A tryptophan stood among the glutamates of this site, a broad aromatic patch on a largely acidic, helical surface. The target was a RelE/ParE family toxin of a type II toxin-antitoxin system from Pseudomonadota, and the binder an antibody Fv. All structures and outcomes here were computed, and none was measured.

Target: MFRLFVHADAEADLERLWDDKPEAAARIAALLEELEGNQDLLDRLTQHEFGSQSSADFHVSKWQALWKKGKDLWRLKVWALERRNLRYRVVYAFIPGKAHYYVLGIAPRTFDYDPSHELSQRILRAYQTL

Starting design: VH: EVQLVESGGGLVQPGGSLRLSCAASGFDLDLLRTHWVRQAPGKGLEWVGWIKMSSGSTDYADSVKGRFTISADTSKNTAYLQMNSLRAEDTAVYYCARIYLGHDYWGQGTLVTVSS VL: DIQMTQSPSSLSASVGDRVTITCRASQDIDNKLAWYQQKPGKAPKLLIYSASRLKSGVPSRFSGSGSGTDFTLTISSLQPEDFATYYCQQSFNFRLTFGQGTKVEIK

Folding the sequences together gives this model.
């Protein structure tokens, strides 16, 4: 059975987003709640390019640079936010042996996924504790 | 700024019916589950059920299943609790709530009294 | 159904006391546990979520611990405004099941 957890770092990101862009925060929270209650949707979170059509609720993609280095890290695009130009990404890890997903951060659109970036390093440190 | 307001409470005889409303304001959020929670006088909190407004999905406590129906009008950002076949033990303050992680929104409650 | 058993059902304490309230779930609920404070005539107020996360604005004298089936709320130094009823609540299956409550009264 798949399970979804929100890491403290991601909770802090979401708290800041509630203050800054409450509509975006609310829609991310609602998506996370939907994922928690839906095993089929959780199974999709490791399917690269799931939801690439904007009729889906979300789009899944690998964090390619870290994935190639054996880090099971993923990005989630929220189509409702994309349509509103509130282009945030949910960054998460999958731990196969436990069937656990961990949300590790909420990244702004301007984040370039460079592994040397401060946010990337924060996410990697959180990942290493899983 | 975010507010939930319950309405529709009152006195009703056993076997009667009553519809409660939960109007939300200050936030475009019909995607989180809206919960109904009740509290009988001098007693603890009891979950009644929820609706997920985006899908119309619902769930109910066993104590009310078959008698209570939760519905929503997303255009009004309002959830409803239709209570049928009311019993004395349904007497309570009824709250609606929206809760996720560190964010909880509760109304101030509406009293339902079921008495002969 | 997940049952939440809370202990004690009531306690008497003085200002400055350390207060501990426990909650046991009938099955493993991971960290899907919240603690609420309620005063008469008011809606419940969230204190702790995800077992140990303090809600913003809640005083640091409140803390939560535990995972799985056994959970604890601690008030490190009781203040006059803390005399209230406290509830644990699970959300593992979205059926917000509450414990029966713990009334904290002035001694």
């Amino acid at each position: 059975m798949f399970r979804l957890f929100v890491h403290a770092d991601a909770e802090a990101d979401l708290e800041r987003l509630w203050d800054d862009k409450p509509e975006a925060a609310a829609r991310i929270a609602a998506l996370l709640e939907e994922l928690e209650g839906n095993q089929d949707l959780l199974d999709r979170l490791t399917q690269h390019e799931f939801g690439s059509q904007s009729s889906a609720d979300f789009h899944v993609s690998k964090w390619q640079a870290l994935w190639k280095k054996g880090k099971d890290l993923w990005r989630l695009k929220v189509w409702a936010l994309e349509r509103r130009n509130l282009r945030y990404r949910v960054v998460y890890a999958f731990i196969p042996g436990k069937a656990h997903y961990y949300v590790l951060g909420i990244a702004p659109r301007t984040f370039d996924y460079d592994p040397s970036h401060e946010l990337s390093q924060r996410i990697l440190r959180a990942y290493q504790t899983l | 700024e975010v507010q939930l307001v319950e309405s529709g409470g009152g006195l009703v005889q056993p076997g009667g019916s009553l519809r409660l409303s939960c109007a939300a304001s200050g936030f475009d959020l019909d995607l989180l589950r809206t919960h109904w929670v009740r509290q009988a006088p001098g007693k603890g909190l009891e979950w009644v059920g929820w609706i997920k407004m985006s899908s119309g999905s619902t769930d109910y406590a066993d104590s009310v299943k078959g008698r209570f129906t939760i519905s929503a009008d997303t255009s009004k950002n309002t959830a409803y609790l239709q209570m049928n076949s009311l019993r004395a033990e349904d007497t309570a303050v009824y709250y609606c709530a929206r809760i996720y992680l560190g964010h909880d929104y509760w109304g101030q409650g509406t009293l339902v009294t079921v008495s002969s | 159904d997940i049952q939440m058993t809370q202990s004690p059902s009531s306690l008497s304490a003085s200002v400055g006391d350390r207060v501990t309230i426990t909650c046991r779930a009938s099955q493993d609920i991971d960290n899907k546990l919240a603690w609420y404070q309620q005063k008469p005539g008011k809606a419940p107020k969230l204190l702790i979520y995800s077992a140990s996360r303090l809600k913003s604005g809640v005083p640091s004298r409140f803390s939560g611990s535990g995972s799985g089936t056994d959970f604890t709320l601690t008030i490190s130094s009781l203040q006059p405004e803390d005399f209230a009823t406290y509830y644990c609540q699970q959300s593992f299956n979205f059926r917000l099941t509450f414990g029966q409550g713990t009334k904290v009264e002035i001694k």

Numbering runs sequentially along each chain, and residues without a VH or VL label belong to the target. At the start, VH F27 and VH H103 lay against the tryptophan, W18, while VH R33, VH K52, VL K32 and VL R53 paired with E33, E34, E36 and E11, respectively. This Fv served as the initial working design.

The first design combined VH F27I, VH L101F and VL Y49I. VH F27 had rested on W18, VH L101 had grazed E11 and L14, and VL Y49 had grazed E11 and E15. Affinity was estimated to be far lower than that of the working design. No reliable binding arrangement emerged, leaving the cause unresolved.

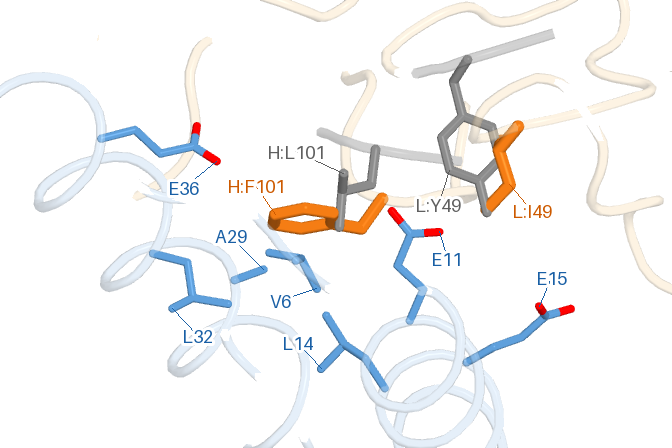
VH L101F and VL Y49I near E11, L14 and E15, with old side chains gray, new ones orange and target residues blue. Here and below, any dashes link polar atoms that lie close in one sampled model; the text goes by what most predictions agree on, which may be fewer bonds.

VH H103R replaced a CDR-H3 histidine that packed against E15 and W18 and hydrogen-bonded to the latter. This binder was predicted to outbind the working design, and the mutation was kept. The arginine formed a salt bridge with E15 while still lying against W18. A long, reliably positive side chain probably suited a place where an acid adjoined an aromatic ring.

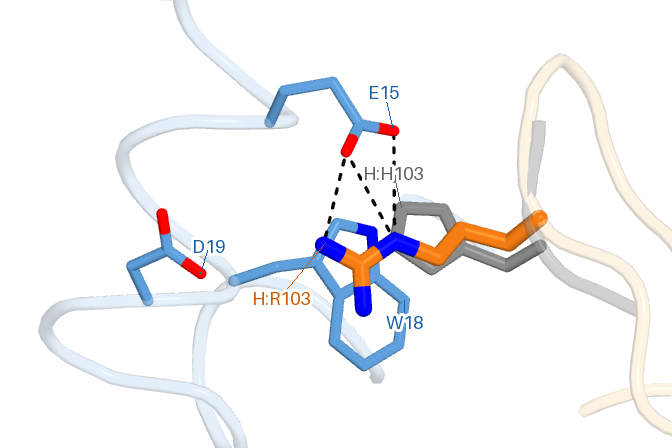
VH H103R with E15, W18 and D19.

VH L29V, VH R33H and VL S50R came together. VH L29 had touched W18 and A26, VH R33 had held E33 by a salt bridge and a backbone hydrogen bond, and VL S50 had hydrogen-bonded to E11. The likely result was much weaker binding. The complex could not be modelled with confidence, so no one mutation could be blamed.

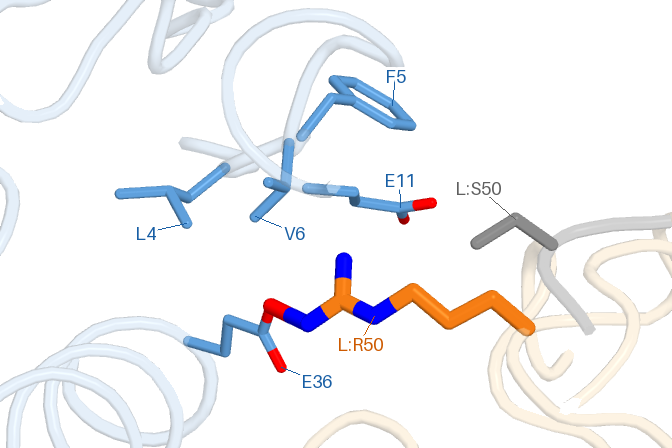
VL S50R with F5, V6 and E11.

VH Y100R exchanged a tyrosine that lay across A29, L32, E33 and E36 and hydrogen-bonded to E36. Estimated affinity fell far below that of the working design. The arginine made a salt bridge with E36 but left A29 and L32, and the backbone hydrogen bond between VH R33 and E33 disappeared. Charge pairing apparently could not replace a ring covering nonpolar surface.

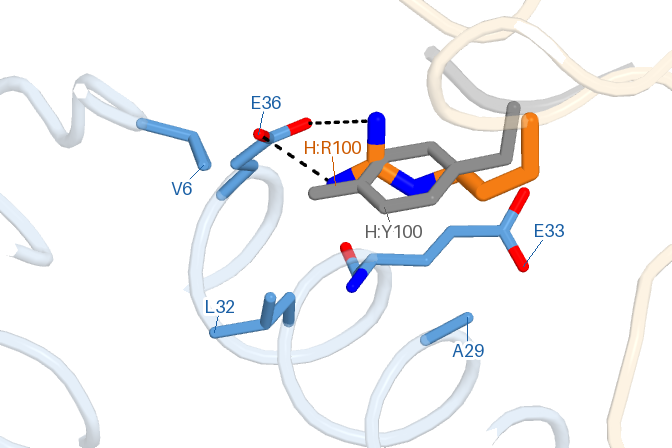
VH Y100R with A29, L32, E33 and E36.

VL F92D altered a CDR-L3 phenylalanine that leaned on R3, in a target strand. The variant was predicted to outperform the working design and took its place. The aspartate formed a salt bridge with R3, whose positive charge was probably better served by a carboxylate than by a ring.

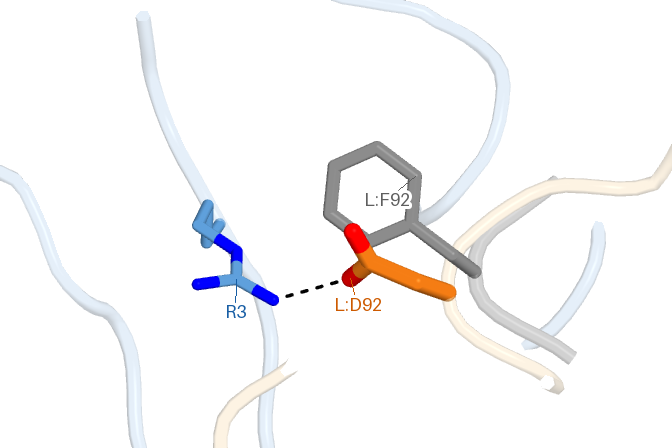
VL F92D beside R3.

The next design carried VH I99M, VH G102S and VL R53L. VH I99 and VH G102 had only brushed E33 and E15, respectively, whereas VL R53 had packed on A8, paired with E11 and hydrogen-bonded to the V6 backbone. The forecast was better binding, and all three were carried forward. VH S102 hydrogen-bonded to E15, VH M99 remained marginal, and VL L53 retained only packing on E11. The new hydrogen bond may have helped, but the contacts did not readily explain a net gain.

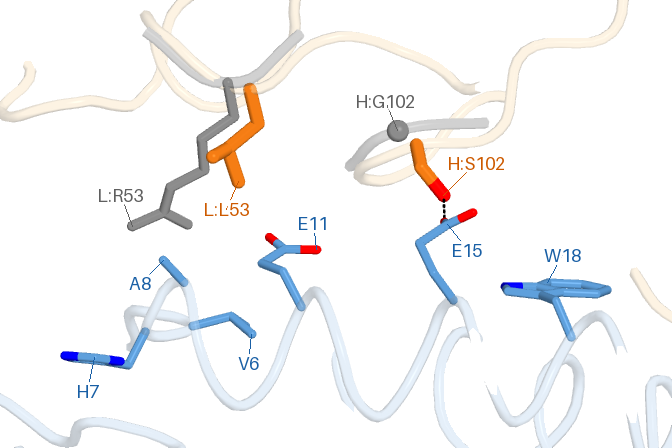
VL R53L and VH G102S with V6, A8, E11 and E15.

VH Y100W, VH S102T and VL S50F changed the residues that hydrogen-bonded to E36, E15 and E11, respectively. Affinity was estimated to be close to that of the working design, which was retained. VH W100 kept the bond to E36 and extended to L14, VH T102 switched to E11, and VL F50 settled on F5 and V6. Another hydrogen-bonding aromatic thus seemed acceptable at VH 100, though gains and losses may have cancelled.

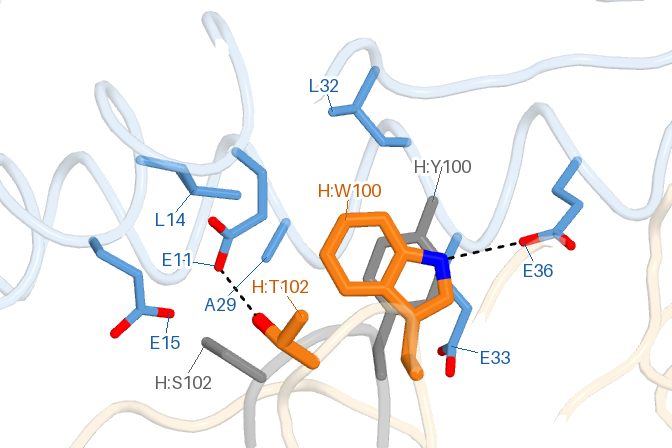
VH Y100W and VH S102T with E11, L14, E15 and E36.

In VH L32F, VH Y100E and VL Y49F, the original residues were a leucine on A30 and E33, the tyrosine spanning A29 to E36, and a framework tyrosine on E11. This binder was predicted to underperform the working design by a wide margin. VH F32 shifted toward A26 and A29, and VL F49 stayed on E11, but VH E100 found no stable partner. Losing the ring and placing an acid near E33 and E36 was a plausible cause, though not an isolated one.

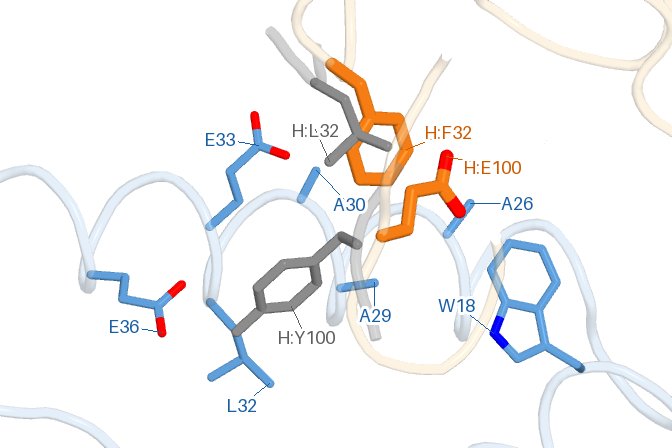
VH Y100E and VH L32F with A29, A30, E33 and E36.

VH L101A shortened a leucine that by now packed against V6 and E11. The prediction was weaker binding. Alanine scarcely reached E11 and lost V6, suggesting that the leucine's length had filled useful space between strand and helix.

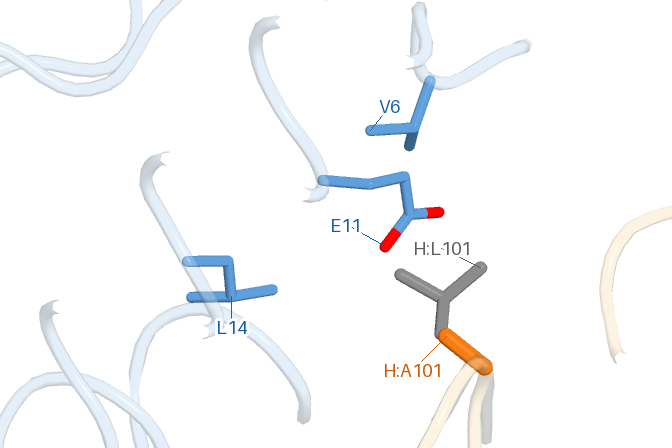
VH L101A with V6, E11 and L14.

Another design joined VH L31E, VL S91T and VL F94L. VH L31 had lain on R27 and A30, VL S91 had lacked a steady contact, and VL F94 had covered E33, E36 and G37. Its estimated affinity was lower than that of the working design. VH E31 gained a salt bridge with R27 but gave up A30, VL T91 skimmed E36, and VL L94 held only E33. The lost packing may have outweighed the new charge pair.

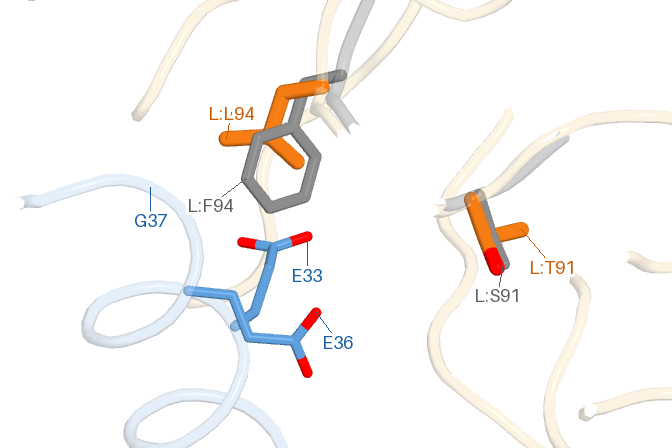
VL F94L and VL S91T with E33, E36 and G37.

VH R33H, VH Y100V and VH L101V replaced the arginine on E33, the tyrosine beside it and the leucine on V6 and E11. The binder was expected to fall far short of the working design. VH H33 and VH V101 made no lasting contact, VH V100 touched only A29, and the Fv shifted on the target. The shorter side chains probably left the centre of the interface unsupported.

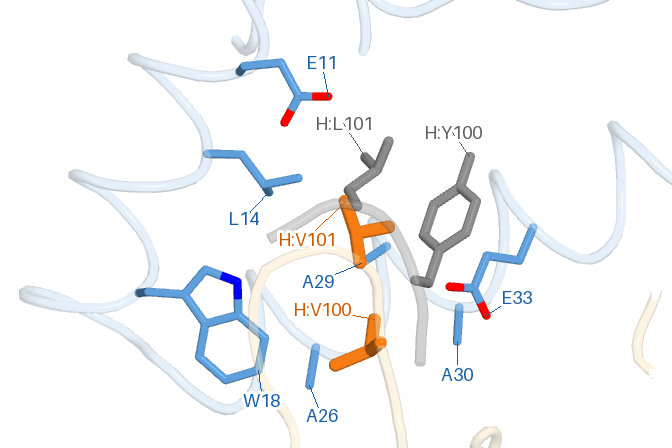
VH Y100V and VH L101V with E11, L14, A29 and E33.

VL D30G, VL L53R and VL N93S involved an aspartate against F5, a leucine against E11 and an asparagine with no regular partner. Little change in binding was predicted, and none was adopted. The restored VL R53 regained A8 and the V6 backbone, VL G30 hardly met the strand, and VL S93 stayed free. These positions seemed tolerant, unless their effects offset one another.

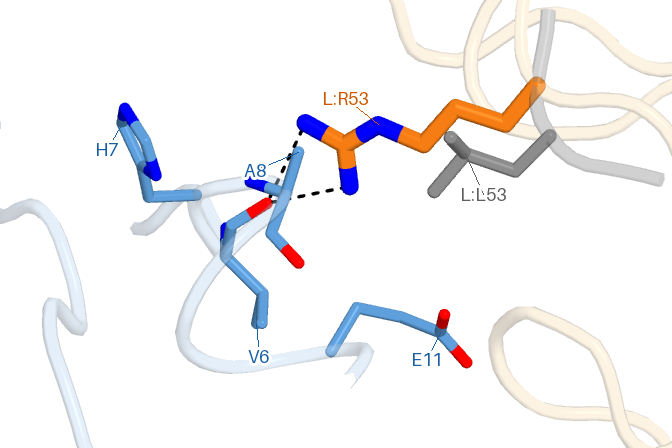
VL L53R with V6, A8 and E11.

VH D28L changed a CDR-H1 aspartate in glancing contact with E23 and A26. Estimated affinity stayed near that of the working design, which remained in place. The leucine packed on P22 and E23, but added contact at this edge apparently counted for little.

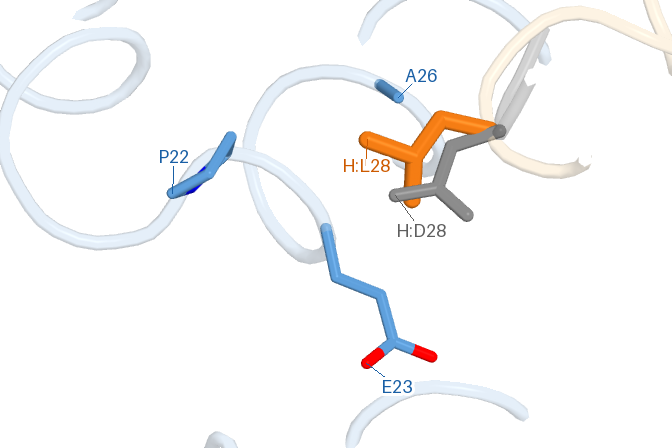
VH D28L with P22, E23 and A26.

VH S102Y enlarged the serine that hydrogen-bonded to E15. This binder was predicted to trail the working design by far. The tyrosine packed on L14, E15 and W18 and hydrogen-bonded to W18 and the helix backbone, yet the salt bridge between VH R103 and E15 was lost. The ring may have crowded its neighbour out of a more valuable interaction.

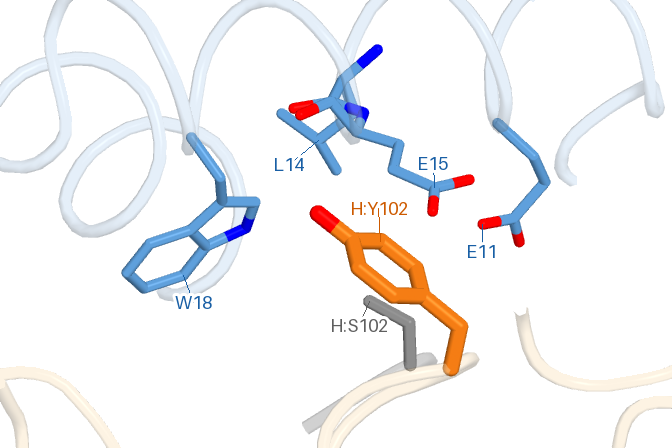
VH S102Y with E11, L14, E15 and W18.

The best design overall carried VH I99M, VH G102S, VH H103R, VL R53L and VL F92D. Its interface was modelled with confidence, and its predicted binding was far better than at the start.

Final design: VH: EVQLVESGGGLVQPGGSLRLSCAASGFDLDLLRTHWVRQAPGKGLEWVGWIKMSSGSTDYADSVKGRFTISADTSKNTAYLQMNSLRAEDTAVYYCARMYLSRDYWGQGTLVTVSS VL: DIQMTQSPSSLSASVGDRVTITCRASQDIDNKLAWYQQKPGKAPKLLIYSASLLKSGVPSRFSGSGSGTDFTLTISSLQPEDFATYYCQQSDNFRLTFGQGTKVEIK

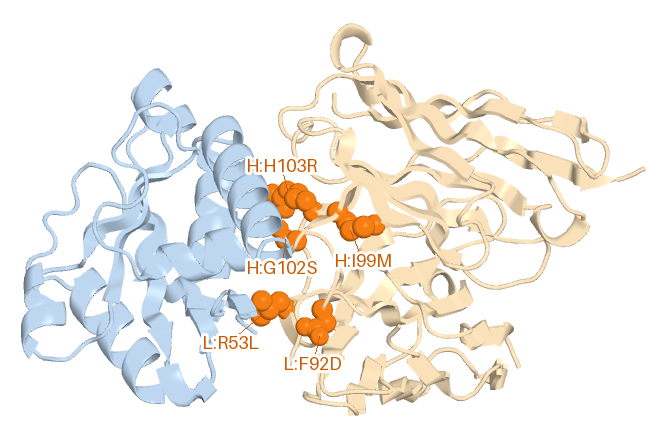
The whole final complex, with the target pale blue, the binder pale orange and side chains that differ from the start as orange spheres.

The predictions favored an interface centred on CDR-H3: a hydrogen-bonding aromatic at VH 100 across A29, L32, E33 and E36, leucine at VH 101 against V6 and E11, a small residue such as serine at VH 102, and arginine at VH 103 for E15 and W18. Aspartate at VL 92 suited R3. Around this core, the best model retained VH R33, VH K52 and VL K32 opposite the glutamates, the CDR-H1 leucines along the helix, and VL F94 over G37, although none was tested alone. The predictions argued against trading broad packing for a salt bridge, shortening VH 100 or VH 101, and adding bulk at VH 102 at the expense of the pairing with E15.